The target was an acyl carrier protein from Gemmatimonas sp., possibly a single domain of it: MSESTALQVRAVFTSVLGVPAEQLSDDASPDTIPSWDSLTHINLMLDIEGACGVQFEPDELMELRTVGAVVQRVVAARA

The starting binder was a nanobody (VHH) of 116 residues: EVKLVESGGGLVQPGGSLRLSCAASGSISSLEHIGWYRQTPGKQRDLVADINSGGSTTYGDSVKGRFTISRDNTKNTVYLQMNSLKPEDTAVYYCYGATKGMIFYWGQGTQVTVSS

Co-folded model of the target and the binder:
């Protein structure tokens, strides 16, 4: 379940950011991935909502700044 | 701090037009991106339109050629002109704003219903 969720989330990151999954460690962030900016962040979150069946609160978007944080949030929403 | 308030939603017949407004309480020139997303029945959200600080625009595939985003920095307002509306455009439309520092602002949403 959580491994599948992690793969689903990373697939969205790969699609939106244009980077291979190998660059998407749990610590990957806008500071380490140049294509991850404010517009792509919004696109990521919207696409993750559709792909994973979750909805993010607006205040959360500022807090979800690493791949690992996003995965954990989606795992929590599916539990 | 920026607060965003949408207006202009309503009920319209297919083929009709609406113009949505997103009024900001702070200066929109401080926002790197301003745009609209929508949530359709069925809980999917998709990007509708975005305009950046330089005036470059981005549209979702389903609305290209029908919707136009524009901004008026003197009125701190962003507009979405929606033409040739279809039933599948029925959604709650949310205005958003984003700074370069990835601070995000969301409006409360305005309902657009396209139905005979």
């Amino acid at each position: 379940m959580s491994e599948s969720t992690a793969l689903q989330v990373r697939a969205v990151f790969t699609s939106v950011l244009g980077v291979p999954a190998e660059q998407l460690s749990d610590d990957a962030s806008p500071d380490t991935i140049p294509s991850w900016d404010s517009l792509t962040h919004i696109n990521l979150m919207l696409d993750i909502e559709g792909a994973c069946g979750v909805q993010f609160e607006p205040d959360e978007l500022m807090e979800l700044r690493t791949v690992g944080a996003v995965v954990q949030r989606v795992v929590a929403a599916r539990a | 701090e920026v607060k965003l308030v949408e207006s202009g939603g309503g009920l319209v017949q297919p083929g009709g037009s609406l113009r949505l407004s997103c009024a900001a309480s702070g200066s929109i020139s401080s926002l790197e991106h301003i745009g609209w997303y929508r949530q359709t029945p069925g809980k999917q959200r998709d990007l509708v339109a975005d305009i950046n600080s330089g005036g470059s625009t981005t549209y979702g595939d389903s609305v290209k050629g029908r919707f136009t985003i524009s901004r008026d920095n003197t009125k701190n307002t962003v507009y979405l002109q929606m033409n040739s509306l279809k039933p599948e455009d029925t959604a709650v439309y949310y205005c958003y704003g984003a700074t370069k520092g990835m601070i995000f602002y969301w409006g409360q949403g305005t309902q657009v219903t396209v139905s005979s």

The site centered on the target's helical stretch from Ser38 to Glu49, with Leu61 and Met62 nearby and Pro30 and Asp37 in adjoining loops. The nanobody met this largely hydrophobic surface mainly with CDR3 and framework residues. Numbering runs sequentially along each chain and follows no antibody scheme. All structures were modelled, and every statement about binding comes from a computed assessment of the interface, not from measurement. Each trial altered the binder and was compared with the working design, the best obtained up to then.

The first trial combined glutamate 32 to leucine with methionine 102 to glutamine, and predicted affinity fell. In CDR3, Met102 had rested against the target's Pro30, Asp37, Ser38 and His41, while Glu32 in CDR1 had grazed Ser38. The variant could not be placed reliably on the target, and the loss could not be assigned to either substitution.

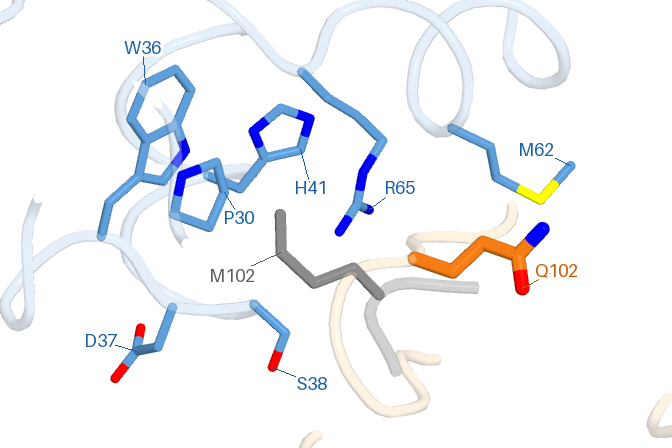
Methionine 102 to glutamine, laid onto the earlier design's pose, with the old side chain gray, the new one orange and target residues, including Pro30, Asp37 and His41, blue. Dashes in these pictures mark polar contacts in a single prediction; a bond that most other predictions lack is treated as absent in the text.

Changing phenylalanine 104 to tyrosine in CDR3 left predicted affinity about level. Both rings lay against the target's Ser38, His41, Ile42 and Leu61, and the new hydroxyl allowed a hydrogen bond to the Ser38 backbone. The binder's Glu32 also bonded to Ser38, but Arg45 lost its salt bridge to the target's Glu49, and Trp106 left the target's Pro58 and Leu61. Gains and losses may have cancelled.

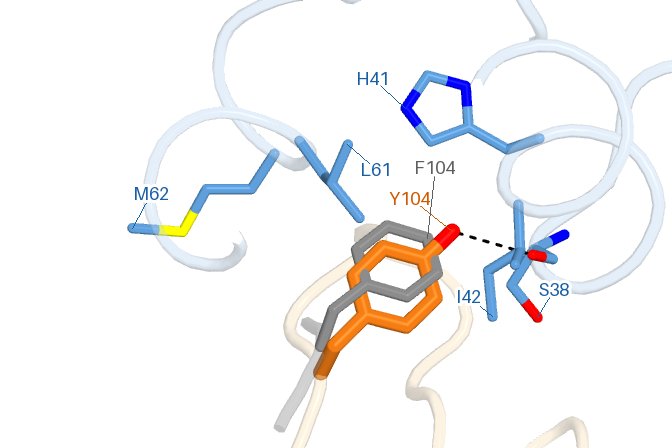
Phenylalanine 104 to tyrosine, with target Ser38, His41, Ile42 and Leu61.

Pairing alanine 98 to asparagine with phenylalanine 104 to tyrosine was computed to be unfavorable, and no dependable binding mode emerged. Since Tyr104 alone had been neutral, Asn98 was the likelier cause. Ala98 in CDR3 had sat at the edge of the target's Ser38 and Ile42, where a larger, polar group may not fit.

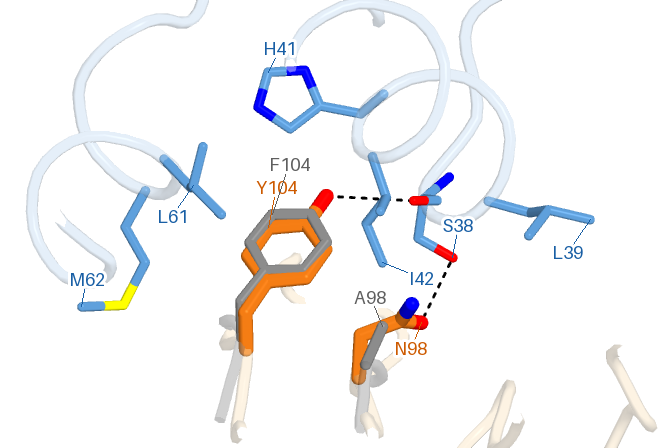
Alanine 98 to asparagine and phenylalanine 104 to tyrosine, with target Ser38, Leu39, His41 and Ile42.

With leucine 31 to phenylalanine and methionine 102 to phenylalanine, predicted affinity rose. Position 31 in CDR1 had no persistent target contact with either residue. Phe102 kept the methionine's partners and extended to the target's Met62 and Arg65, as a broad, flat ring might. The binder's Glu32 gained hydrogen bonds to Ser38, though close to the like-charged target Asp37, while the Arg45 salt bridge and the Trp106 contacts with Pro58 and Leu61 disappeared. The contacts pointed to Phe102, but neither substitution was tested alone. Both entered the working design.

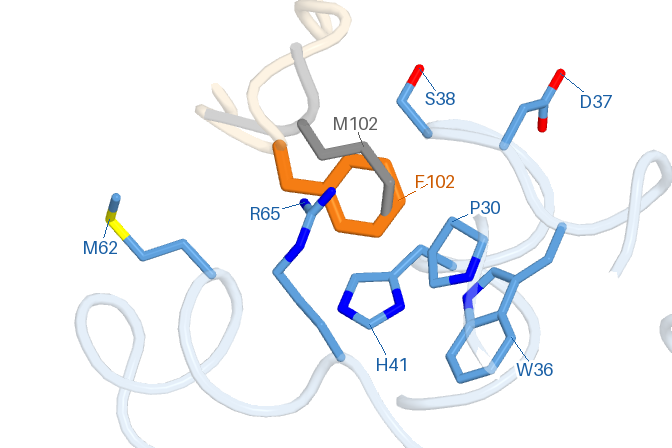
Methionine 102 to phenylalanine, with target Pro30, Asp37, His41, Met62 and Arg65.

Threonine 99 to arginine, in CDR3, lowered predicted affinity. The threonine had brushed the target's Ser38, whereas the arginine found no lasting partner. Hydrogen bonds from the binder's Glu32 to the Ser38 backbone and from His33 to the target's Asp37 were lost, suggesting that the long side chain unsettled neighboring CDR1.

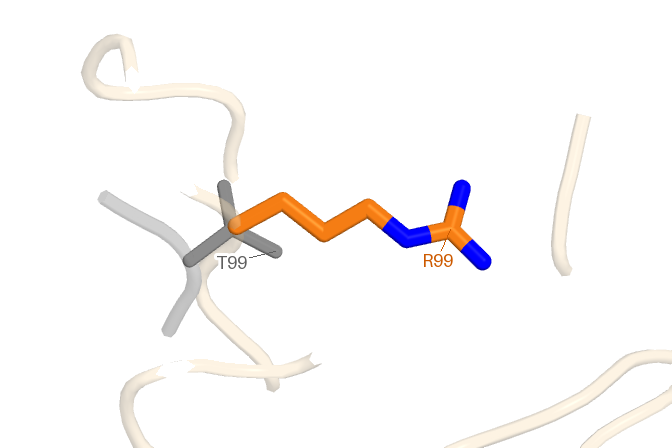
Threonine 99 to arginine, with no target residue near enough to be drawn.

Predicted affinity fell sharply when phenylalanine 102 was changed to glutamate. The ring's contacts, from the target's Pro30 to Arg65, gave way to an uncertain placement of the whole binder. A carboxylate offers little nonpolar surface and would probably be repelled by the target's Asp37, despite the nearby Arg65.

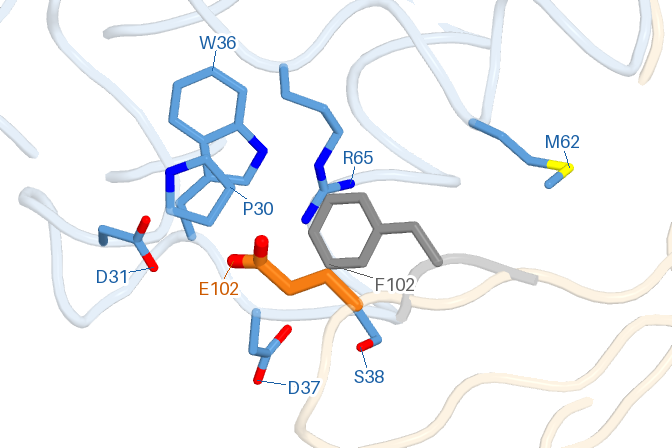
Phenylalanine 102 to glutamate, with target Pro30, Asp31, Asp37 and Arg65.

Phenylalanine 102 to tryptophan was computed to be unfavorable. The indole reached the target's Trp36 but gave up Met62, and the binder's Glu32 lost its hydrogen bonds to Ser38. The larger ring may have fitted only by shifting the surrounding interface.

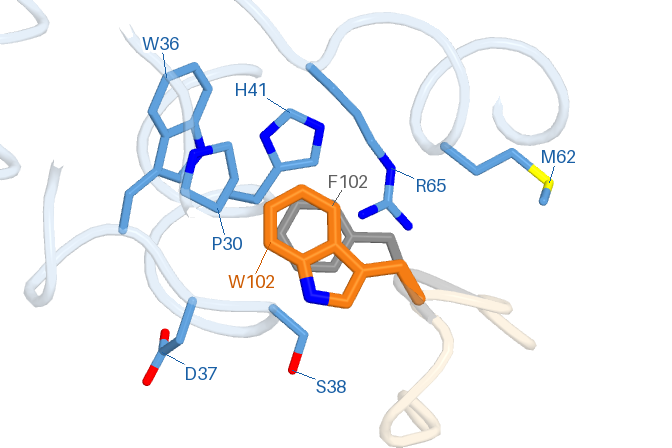
Phenylalanine 102 to tryptophan, with target Pro30, Trp36, His41, Met62 and Arg65.

Replacing phenylalanine 104 with isoleucine raised predicted affinity. The ring had touched the target's Ser38, His41, Ile42 and Leu61, while the isoleucine engaged only Ile42, so the contacts did not explain the gain. A compact, branched side chain may simply have sat more easily against the helix. Ile104 was carried forward.

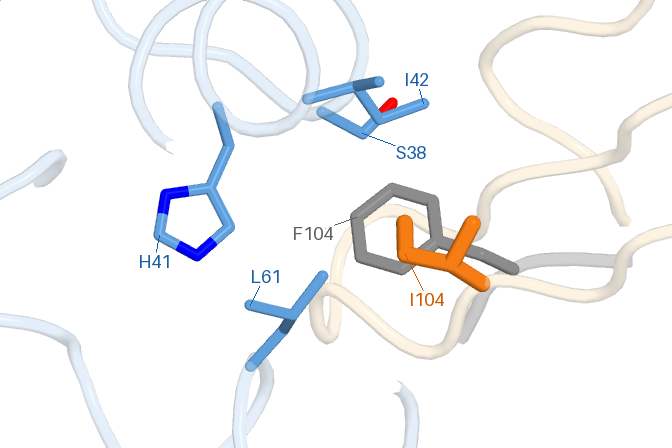
Phenylalanine 104 to isoleucine, with target Ser38, His41, Ile42 and Leu61.

Isoleucine 103 to histidine, also in CDR3, made no appreciable difference to predicted affinity. The histidine leaned on the target's Met62, which the isoleucine by then only skimmed. This closer contact apparently added little, and Ile103 stayed.

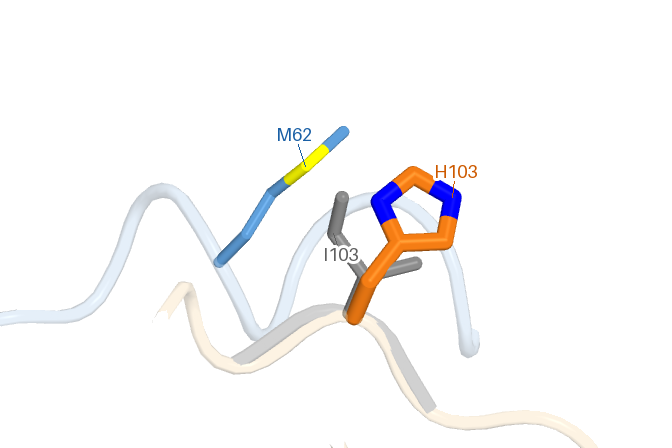
Isoleucine 103 to histidine, with target Met62.

Aspartate 50 to glutamate, in CDR2, caused a large fall in predicted affinity. Asp50 had lain against the target's Leu39, and the variant had no trustworthy docked position. Because the charge was unchanged, length was the probable problem: an extra methylene could crowd the leucine or push the carboxylate into nonpolar surroundings.

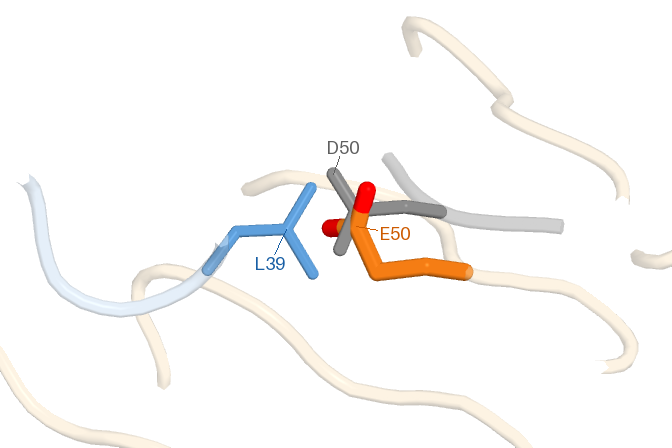
Aspartate 50 to glutamate, with target Leu39.

Predicted affinity fell with tyrosine 96 to asparagine, at the base of CDR3. The tyrosine had covered the target's Leu39 and Ile42, but the short amide scarcely reached Ile42. The binder's Tyr37 also lost a hydrogen bond to the target's Asn43, although Ile104 gained contact with Leu61. The hydrophobic patch was presumably left poorly covered.

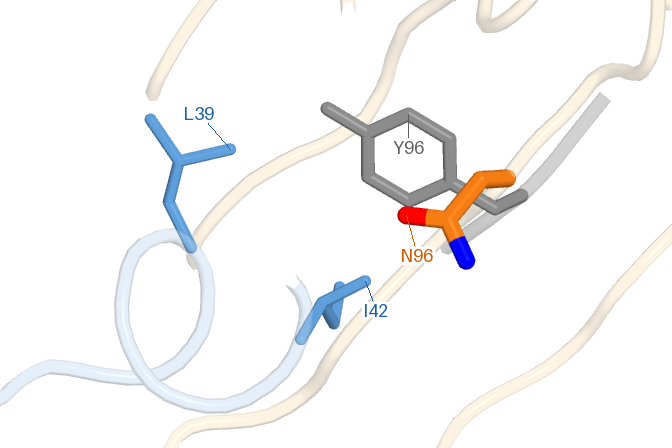
Tyrosine 96 to asparagine, with target Leu39 and Ile42.

Tyrosine 96 to phenylalanine was computed to be favorable. The ring still met the target's Leu39 and Ile42, and the binder's framework Leu47 now joined it against Leu39. Removing the hydroxyl probably avoided burying a polar group among aliphatic side chains and let the surfaces close more snugly. The working design took on Phe96.

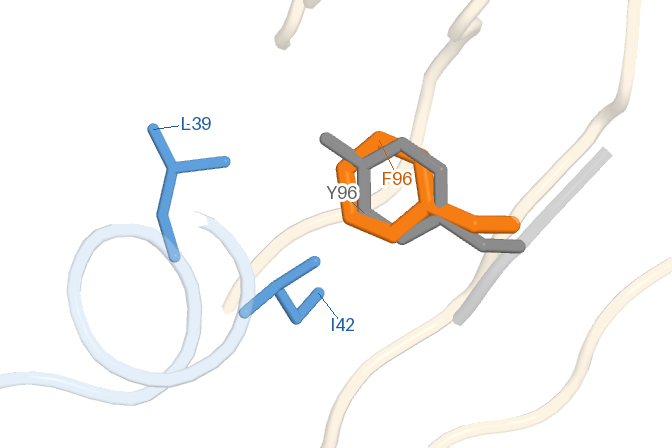
Tyrosine 96 to phenylalanine, with target Leu39 and Ile42.

On changing phenylalanine 102 to tyrosine, predicted affinity fell. Tyr102 kept most of the ring's contacts, but traded nonpolar contact with the target's Trp36 for a hydrogen bond to that residue's backbone. The bond may not have repaid the cost of stripping water from the hydroxyl.

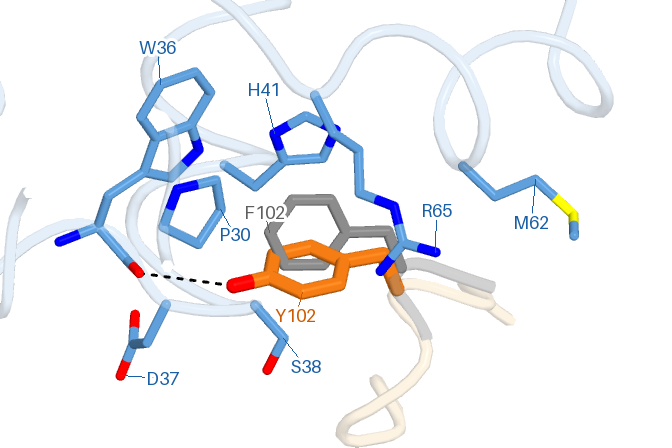
Phenylalanine 102 to tyrosine, with target Pro30, Trp36, Asp37, His41 and Arg65.

Isoleucine 104 to alanine was computed to be strongly unfavorable. The methyl group made only marginal contact with the target's Ile42, and the binder's Gln44 lost its hydrogen bond to the target's Glu49. A new bond from the binder's Gly101 backbone to Arg65 did not compensate. Together with the earlier variants, this suggested that position 104 needed intermediate hydrophobic bulk.

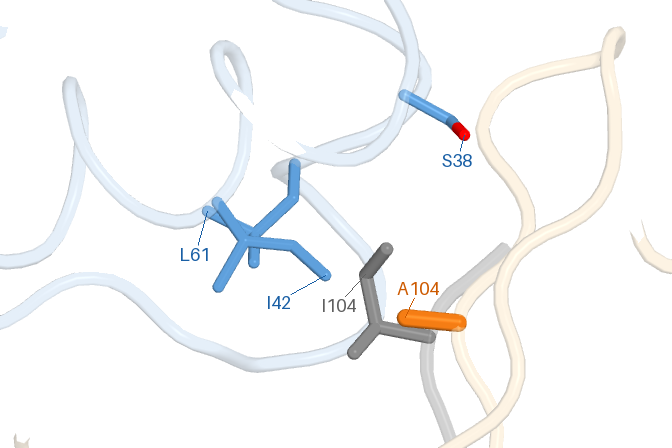
Isoleucine 104 to alanine, with target Ser38, Ile42 and Leu61.

Predicted affinity held roughly steady with serine 30 to glycine. Neither residue at this CDR1 position maintained contact with the target, which was consistent with the lack of effect. Ser30 was retained.

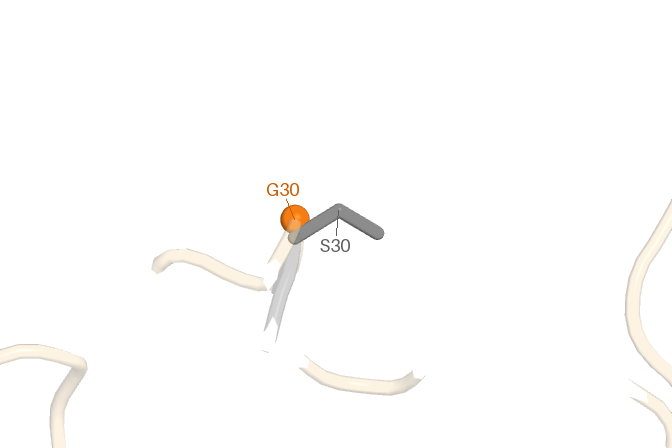
Serine 30 to glycine, with no target residue within drawing range.

Phenylalanine 96 to tryptophan lowered predicted affinity steeply. The indole still contacted the target's Leu39 and Ile42, but the binder's Glu32 lost its hydrogen bonds to Ser38, while Gly101 and Ile104 picked up the target's Arg65 and Met62, respectively. This rearrangement suggested that the ring was too large and displaced the binder.

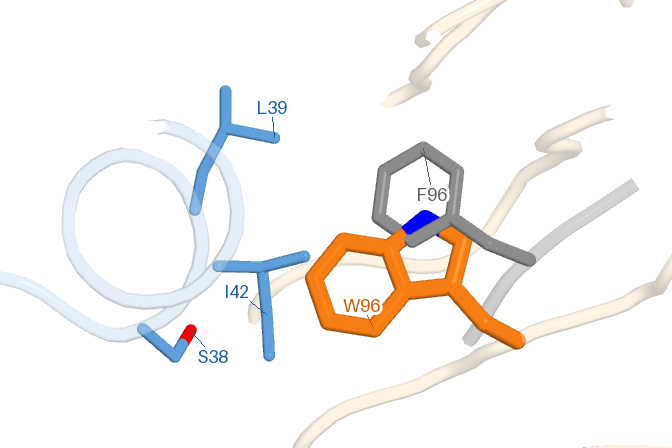
Phenylalanine 96 to tryptophan, with target Ser38, Leu39 and Ile42.

The best design overall carried Phe31, Phe96, Phe102 and Ile104. Its predicted affinity was far above that of the starting nanobody, and its interface was modelled with moderate confidence.

Its sequence was: EVKLVESGGGLVQPGGSLRLSCAASGSISSFEHIGWYRQTPGKQRDLVADINSGGSTTYGDSVKGRFTISRDNTKNTVYLQMNSLKPEDTAVYYCFGATKGFIIYWGQGTQVTVSS

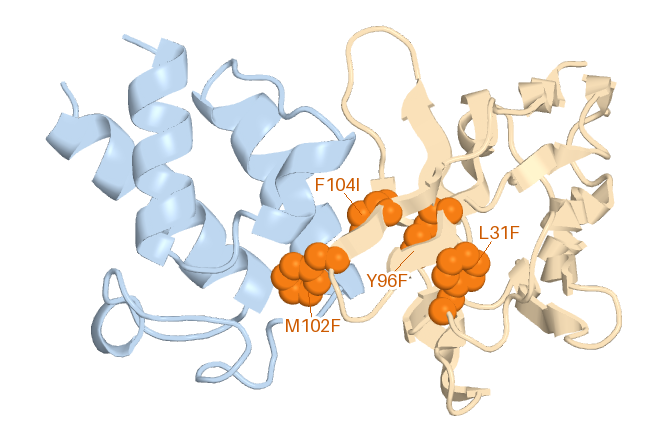
The final complex, with the target pale blue, the binder pale orange and the side chains that differ from the start as orange spheres.

The predictions favored closely sized hydrophobic cover for the target's Leu39 and Ile42. Phenylalanine served best at binder position 96 and isoleucine at 104, supported by framework Tyr37, Leu47 and Trp106, with the short Asp50 beside Leu39. At position 102 they favored a plain phenyl ring for the surface formed by the target's Pro30, Trp36, Asp37, Ser38, His41, Met62 and Arg65. Hydrogen bonds bordered this core, from the binder's Glu32, His33, Tyr37 and Gln44 to the target's Ser38, Asp37, Asn43 and Glu49, respectively. Positions 30 and 103 tolerated the substitutions tried, and the contribution of Phe31 remained unresolved.

The predictions disfavored tryptophan or an added hydroxyl at 96 and 102, a small polar residue at 96, an acidic one at 102, and alanine at 104. They also disfavored the longer side chains tried at 50, 99 and probably 98. On this target, a side chain's fit appeared to matter more than how many residues it touched.